# Shaping a nanobody interface against a Flavobacteriaceae HPF/RaiA protein

The starting design was a 119-residue nanobody modelled against a ribosome-associated protein of the HPF/RaiA family from Flavobacteriaceae. It lay across an acidic loop, a strand and the side of a helix, using all of its complementarity-determining regions (CDRs). None of these nanobodies was made or assayed, so every structure and every effect on binding is a computed prediction.

Target sequence: MNVRIEYIQMPVSESMNTKVRRKLDKLVKKFDSIVKAEVTFKQDNDPAGQGKSCAIEVHAPGARLYVRSYSDNFEKSLNESTRDLKRKLRKRKTAMQRHRGVTP

Starting nanobody: QLQLVESGGGLVQPGGSLRLSCEASGFTFSEQRMYWYRQAPGKQRELVAFINNTGSTKYADSVKGRFTISRDNAKNTVYLQMNSLRPEDTAIYYCAKANDYGGRPTLYWGKGTPVTVSS

This is the structural model for those sequences.
Amino acid sequence: MNVRIEYIQMPVSESMNTKVRRKLDKLVKKFDSIVKAEVTFKQDNDPAGQGKSCAIEVHAPGARLYVRSYSDNFEKSLNESTRDLKRKLRKRKTAMQRHRGVTP
Amino acid sequence: QLQLVESGGGLVQPGGSLRLSCEASGFTFSEQRMYWYRQAPGKQRELVAFINNTGSTKYADSVKGRFTISRDNAKNTVYLQMNSLRPEDTAIYYCAKANDYGGRPTLYWGKGTPVTVSS
């Protein structure tokens, strides 16, 4: 799987890169149709201190899935985006199985 | 057109409960982080509670254990359940949304709903 990790106007974190790759490796083992993933870390000046975001875009045959989460901690945002992405991938997989079962 | 409309405020005795609602329109609610703020007379507006698009929450220390933020994406609504109310909770309560256009984020505010806790 092709993985790109981007840090918008902030220093690269190798410890975060390791966490990202570990989480995406687990996802690919469950959802083997994923071809590419792009992970983006960004901090905005949120007035409530909840501006540390992690966005994940994955490419699979016939689909592009996007999630983004915000919190006060980048690892928390990565965890929440991964959880949301897994939920969307499960929903897509179920829908594809039902589609195949409907048509001759 | 973006709108945030708060309701459910009122007069309540200490120890009482209120549930605030904020109905949202004009944006994709299920993908947005949402906030409750309050402003007491003569004070600055302060964060009360936060809920992100995935349902994770954060609370000001002054309301932890008494207030609960929640959301219903099917109704485009964020809630604030306020229990064990105290006179110091008296304020105008505002629903807010972050504008997420990549630059400097700003908050879009509702009109507010007044809450008075009085013995």

Residues are numbered sequentially along each chain, without an antibody numbering scheme.

In CDR1, R33 formed salt bridges with D44 and D46 of the target loop, and Y35 hydrogen-bonded to the same D46. CDR2 ran from the target's Q50 across the strand at R68 to Y70 and on to the helix bearing E80 and D84. In CDR3, D100 paired with target R68, while P105 and L107 rested against the loop, as did framework residue L47.

Each variant was compared with the parent sequence, meaning the best design up to that point. All replacements were in the nanobody.

## CDR2 and the target strand

The first variant combined N53D with S56N and ranked worse than the parent sequence. Nanobody N53 had hydrogen-bonded to the backbone of target R68, and S56 to target E80. The variant could not be placed reliably on the target, so its new contacts were unknown, and the effects of the two replacements could not be separated.

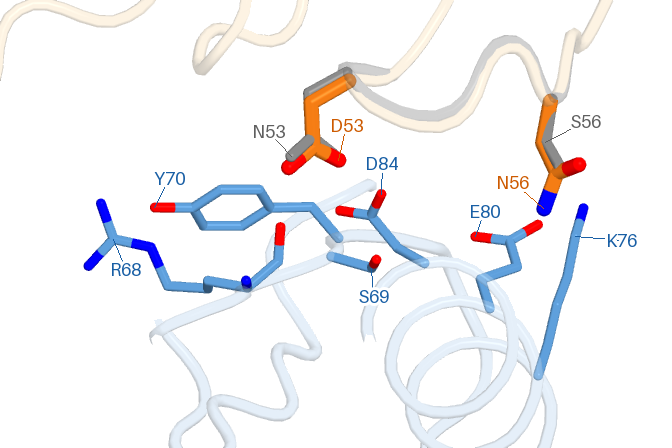
S56N and N53D are laid onto the parent pose near target R68 and E80, with old side chains gray, new ones orange and target residues blue. Only one of the repeated predictions is pictured each time, with dashes for its possible hydrogen bonds; some don't hold up in repeat predictions, and the text doesn't count them.

F50M was predicted to weaken binding. The nanobody's phenylalanine had rested against target Q50, and with methionine no dependable binding arrangement emerged. Both side chains are hydrophobic, which suggests that the flat, rigid ring offered something a flexible chain did not.

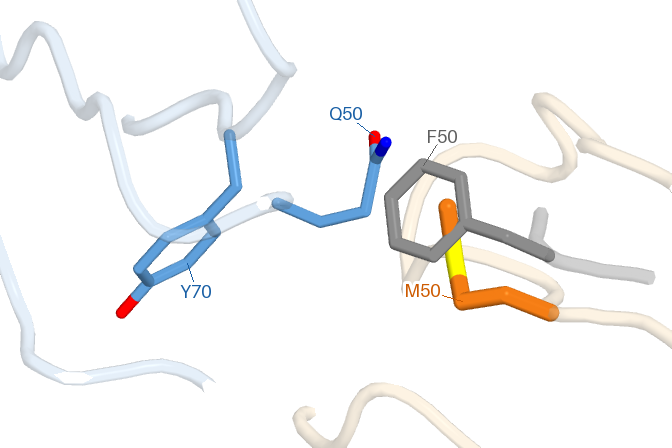
F50M is shown beside target Q50 and Y70.

Together, F50Y and N52Y were computed to be unfavorable. In the parent sequence, F50 touched target Q50, while N52 hydrogen-bonded to target E80 and the backbone of target Y70. Tyrosine adds only a hydroxyl at position 50 but a whole ring at 52, where it might crowd the strand. The modelled complex was too uncertain to confirm this, and either replacement could have been responsible.

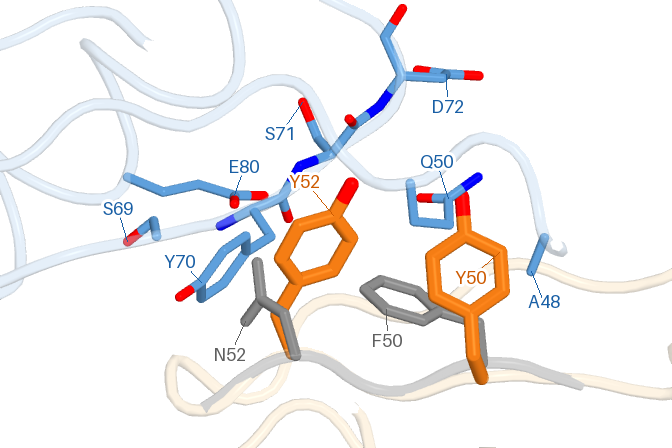
N52Y and F50Y are overlaid on the parent pose near target Q50, Y70 and E80.

The variant carrying N53D and D100E was predicted to bind worse. Besides altering the nanobody residue bonded to the target R68 backbone, it lengthened an acidic side chain that had paired with R68 while sitting near the like charge of target D44. No trustworthy pose showed where either new carboxylate went.

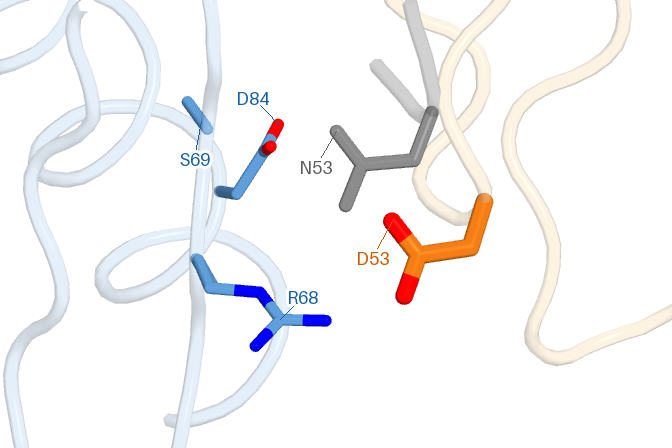
N53D is shown with target R68, S69 and D84.

T54H ranked about the same as the parent sequence. Threonine had lain against target D84. Histidine kept that contact and also reached target S69, touching it and forming a hydrogen bond. The added contacts brought no clear benefit, perhaps because a polar ring must give up bonds to water to make them, and the replacement was not kept.

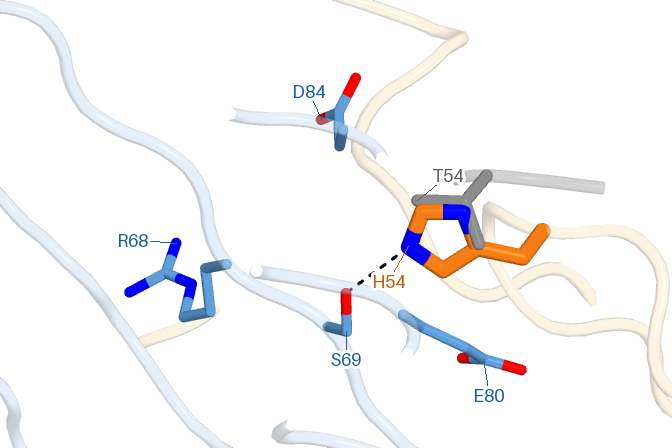
T54H is shown among target R68, S69, E80 and D84.

With F50H, predicted binding was weaker. Histidine retained a flat ring at the position facing target Q50, but a smaller and more polar one, and the nanobody's placement became uncertain. Taken with F50M, this suggested that the site favored a side chain both aromatic and hydrophobic.

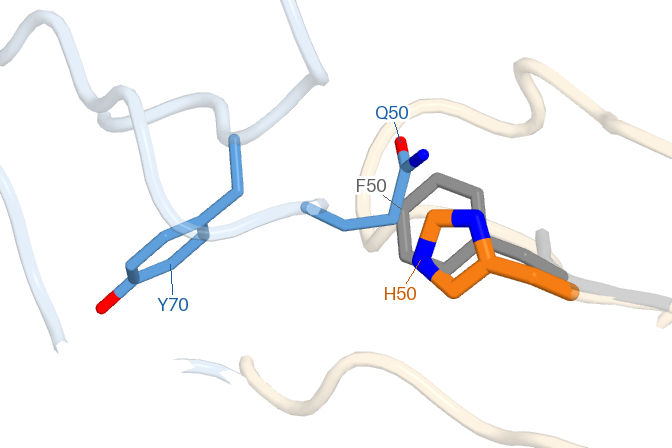
F50H appears next to target Q50 and Y70.

N53D, this time alone, ranked worse. Asparagine can donate a hydrogen bond through its side chain and aspartate ordinarily cannot, so the bond to the target R68 backbone may have been lost. A negative charge near target D84 may also have been costly. Neither idea could be checked without a reliable pose, but N53D could have contributed to the results of both earlier pairs containing it.

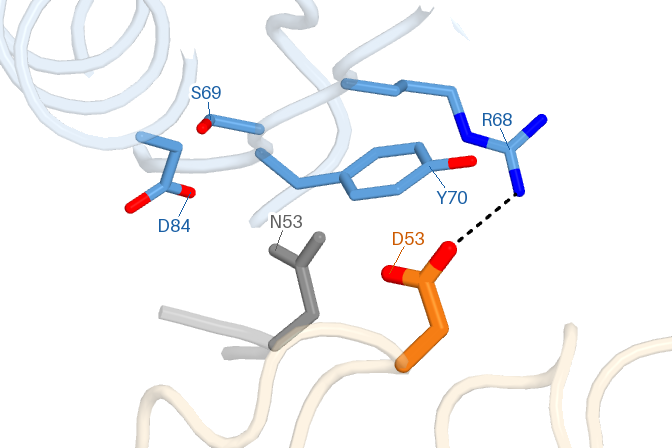
N53D is drawn with target R68, S69, Y70 and D84.

## The acidic loop and the edge of the helix

Y35H was computed to be unfavorable. The nanobody's tyrosine had hydrogen-bonded to target D46 and lain against both D46 and A48. The shorter histidine probably could not reach as far, although the prediction did not settle on a convincing complex. The starting design remained the parent sequence.

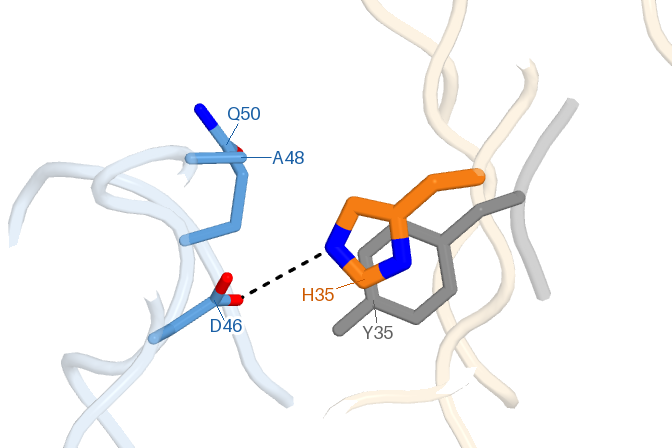
Y35H is shown facing target D46, A48 and Q50.

T54L was predicted to bind far better. Where threonine had touched only target D84, leucine lay against S69, E80 and D84, spanning the target's strand and helix. Nanobody N52 also gained a hydrogen bond to target S69.

Even acidic side chains have nonpolar methylene groups, and leucine may have fitted well against these. Histidine had also enlarged this position without benefit, so shape and hydrophobicity seemed to matter more than size alone. T54L was carried forward.

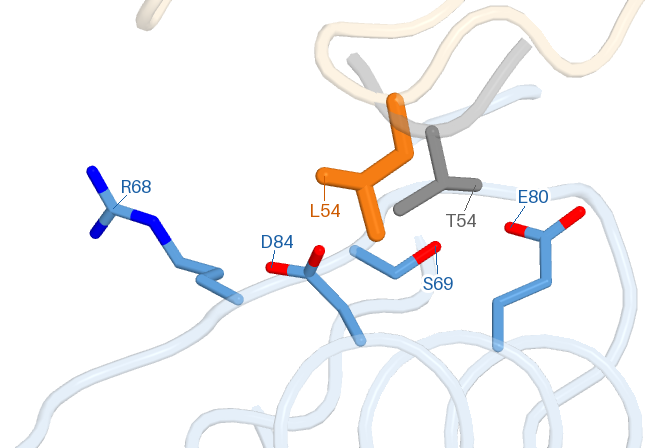
T54L is shown among target R68, S69, E80 and D84.

Added to that parent sequence, P105L ranked better. Proline in CDR3 had contacted target D44 and N45, and leucine extended this coverage to D46. The gain may have come from the larger contact surface or from releasing proline's constraint on the backbone. The parent sequence now carried T54L and P105L.

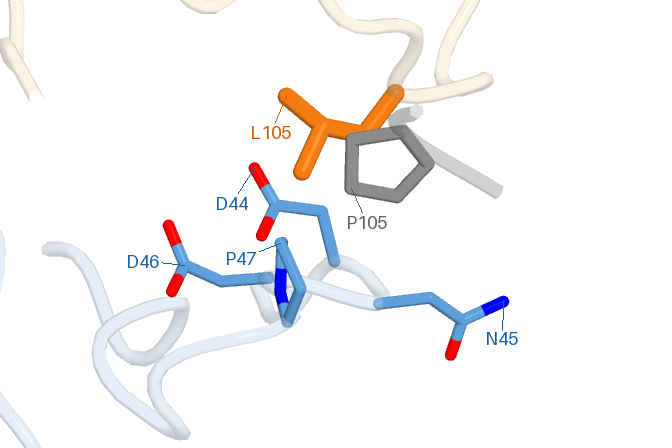
P105L appears alongside target D44, N45, D46 and P47.

R33L was predicted to weaken binding greatly. Arginine had formed salt bridges with target D44 and D46, hydrogen-bonded to the target Q50 backbone and leaned on target Y70. Leucine has neither the charge nor the side-chain hydrogen-bond donors, and no credible bound arrangement was found. This part of the acidic loop appeared to need a positive partner, and R33 stayed.

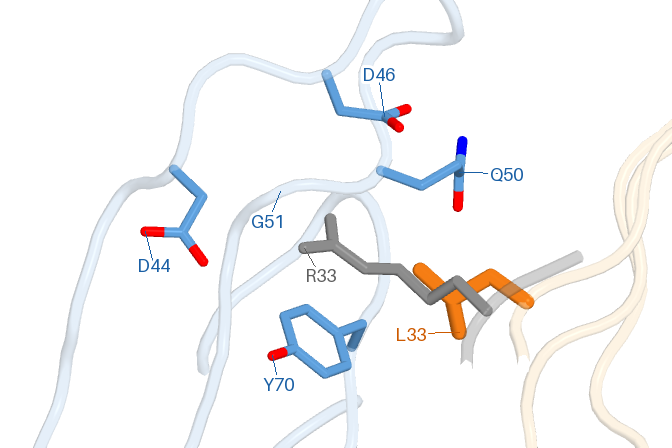
R33L is drawn with target D44, D46, Q50 and Y70.

D100R left the ranking essentially unchanged. In the current parent sequence, nanobody D100 formed its salt bridge with target K42 and still lay near target D44. Arginine reversed these relationships, pairing with D44 while approaching the like charge of K42. Either charge thus met both attraction and repulsion, which plausibly explains the tie. D100 was retained.

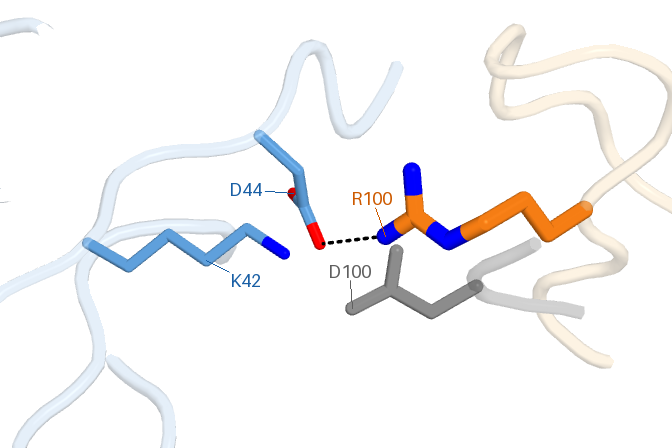
D100R is shown with target K42 and D44.

## CDR2 between strand and helix

The combination of N52K and N53I ranked far worse. Nanobody N52 had hydrogen-bonded to target E80 and the Y70 backbone, while N53 bonded to the target R68 backbone and now also touched Y70. A long lysine and a branched, nonpolar isoleucine may have fitted poorly so close to the strand. The variant's position on the target was unresolved, and neither replacement could be singled out.

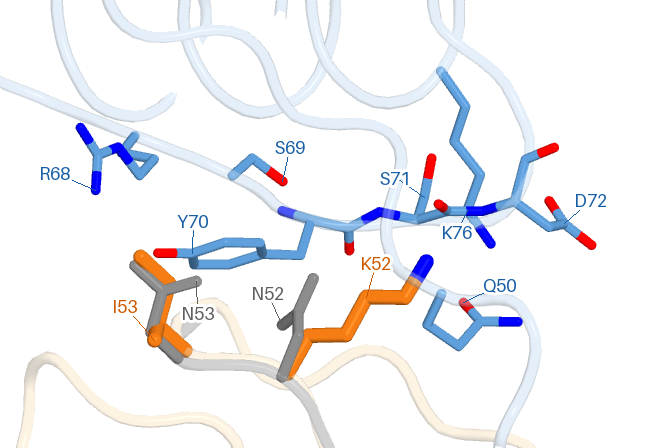
N52K and N53I are superimposed on the parent pose near target R68, S69 and Y70.

N52D was computed to be strongly unfavorable. It kept nearly the shape of asparagine but put a carboxylate where an amide had bonded to target E80 and the Y70 backbone. Repulsion from E80 is a reasonable inference, though there was no dependable model of the complex to show it.

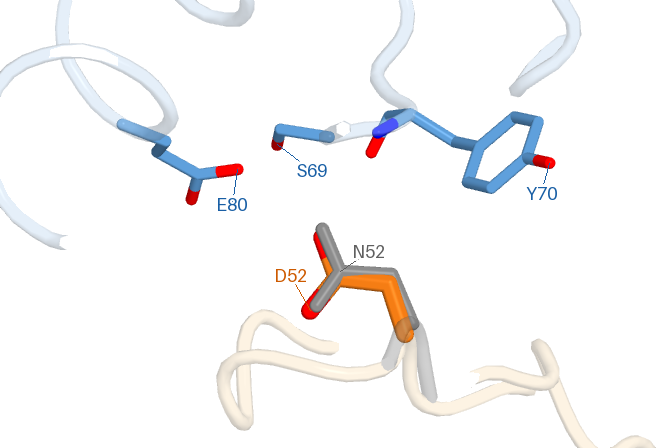
N52D is laid onto the parent pose beside target S69, Y70 and E80.

Pairing N52S with S56R was predicted to strengthen binding. Serine at position 52 gave up the asparagine's hydrogen bonds and only grazed target Y70. At position 56, arginine replaced a hydrogen bond to target E80 with a salt bridge and lay against target S71, although it came near the positive target K76.

Elsewhere, nanobody Y35 shifted its contact from target A48 to P47, R33 lost its bond to the target Q50 backbone, and L105 lost contact with target D46. The salt bridge may have outweighed these losses, with the small serine perhaps making room, but neither replacement was examined alone. The hydrogen bonds of N52 were evidently dispensable in this setting, and both replacements entered the parent sequence.

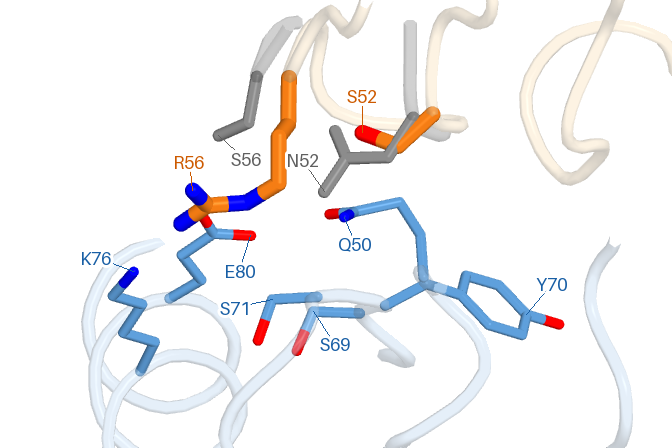
S56R and N52S are shown with target Y70, S71, K76 and E80.

## Charged contacts across the interface

With R33W and Y35W together, the nanobody was predicted to bind far worse. R33 had supplied the salt bridges to target D44 and D46, and Y35 had hydrogen-bonded to D46 while touching target P47. The tryptophans removed the positive charge and added considerable bulk, and no reliable pose resulted. Loss of charge would be consistent with R33L, but the share due to Y35W was unknown.

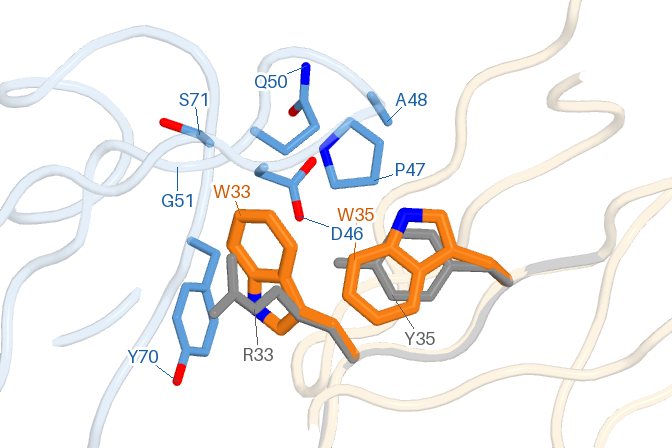
R33W and Y35W are overlaid on the parent pose near target D46, P47 and Y70.

A variant bearing R56Y and D100W ranked far worse. Tyrosine at position 56 still touched target S71 and hydrogen-bonded to target K76, but the salt bridge to E80 was gone. Tryptophan at position 100 rested on target D44, giving up the salt bridge to target K42.

The like-charge contacts at these positions disappeared, and nanobody Y35 and L107 gained contacts with target A48 and P47, respectively. These changes apparently did not compensate for the lost salt bridges or the added bulk, although the cost could not be assigned to either replacement.

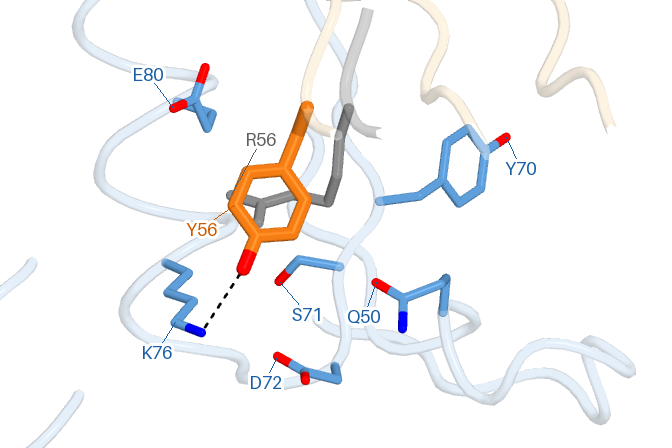
R56Y is shown with target S71, K76 and E80.

## The interface as a whole

The best design carried N52S, T54L, S56R and P105L. It ranked far better than the starting design, and its interface was predicted with confidence.

Final nanobody: QLQLVESGGGLVQPGGSLRLSCEASGFTFSEQRMYWYRQAPGKQRELVAFISNLGRTKYADSVKGRFTISRDNAKNTVYLQMNSLRPEDTAIYYCAKANDYGGRLTLYWGKGTPVTVSS

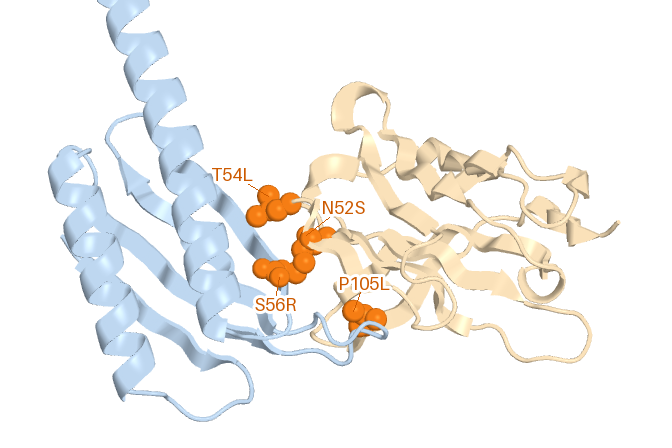
The final complex is shown with the target pale blue, the nanobody pale orange and the side chains that differ from the start as orange spheres.

Against the target's acidic loop, the predictions favored a nanobody with arginine at position 33 to pair with target D44 and D46, and tyrosine at 35 to hydrogen-bond to D46. Hydrophobic side chains completed this surface: leucine at 105 against target D44, and phenylalanine at 50 against target A48 and Q50.

Along the strand and helix, they favored asparagine at 53 for the target R68 backbone and, most clearly, leucine at 54 against target S69, E80 and D84. A small, neutral serine at 52 was favored together with an arginine at 56 that reached target E80. Position 100, between target K42 and D44, accepted either charge.

The predictions argued against aspartate at 52 or 53, removal of the charge at 33, histidine at 35, and methionine or histidine at 50. They also disfavored the combinations that exchanged salt-bridging residues for large aromatic ones, even where new contacts appeared.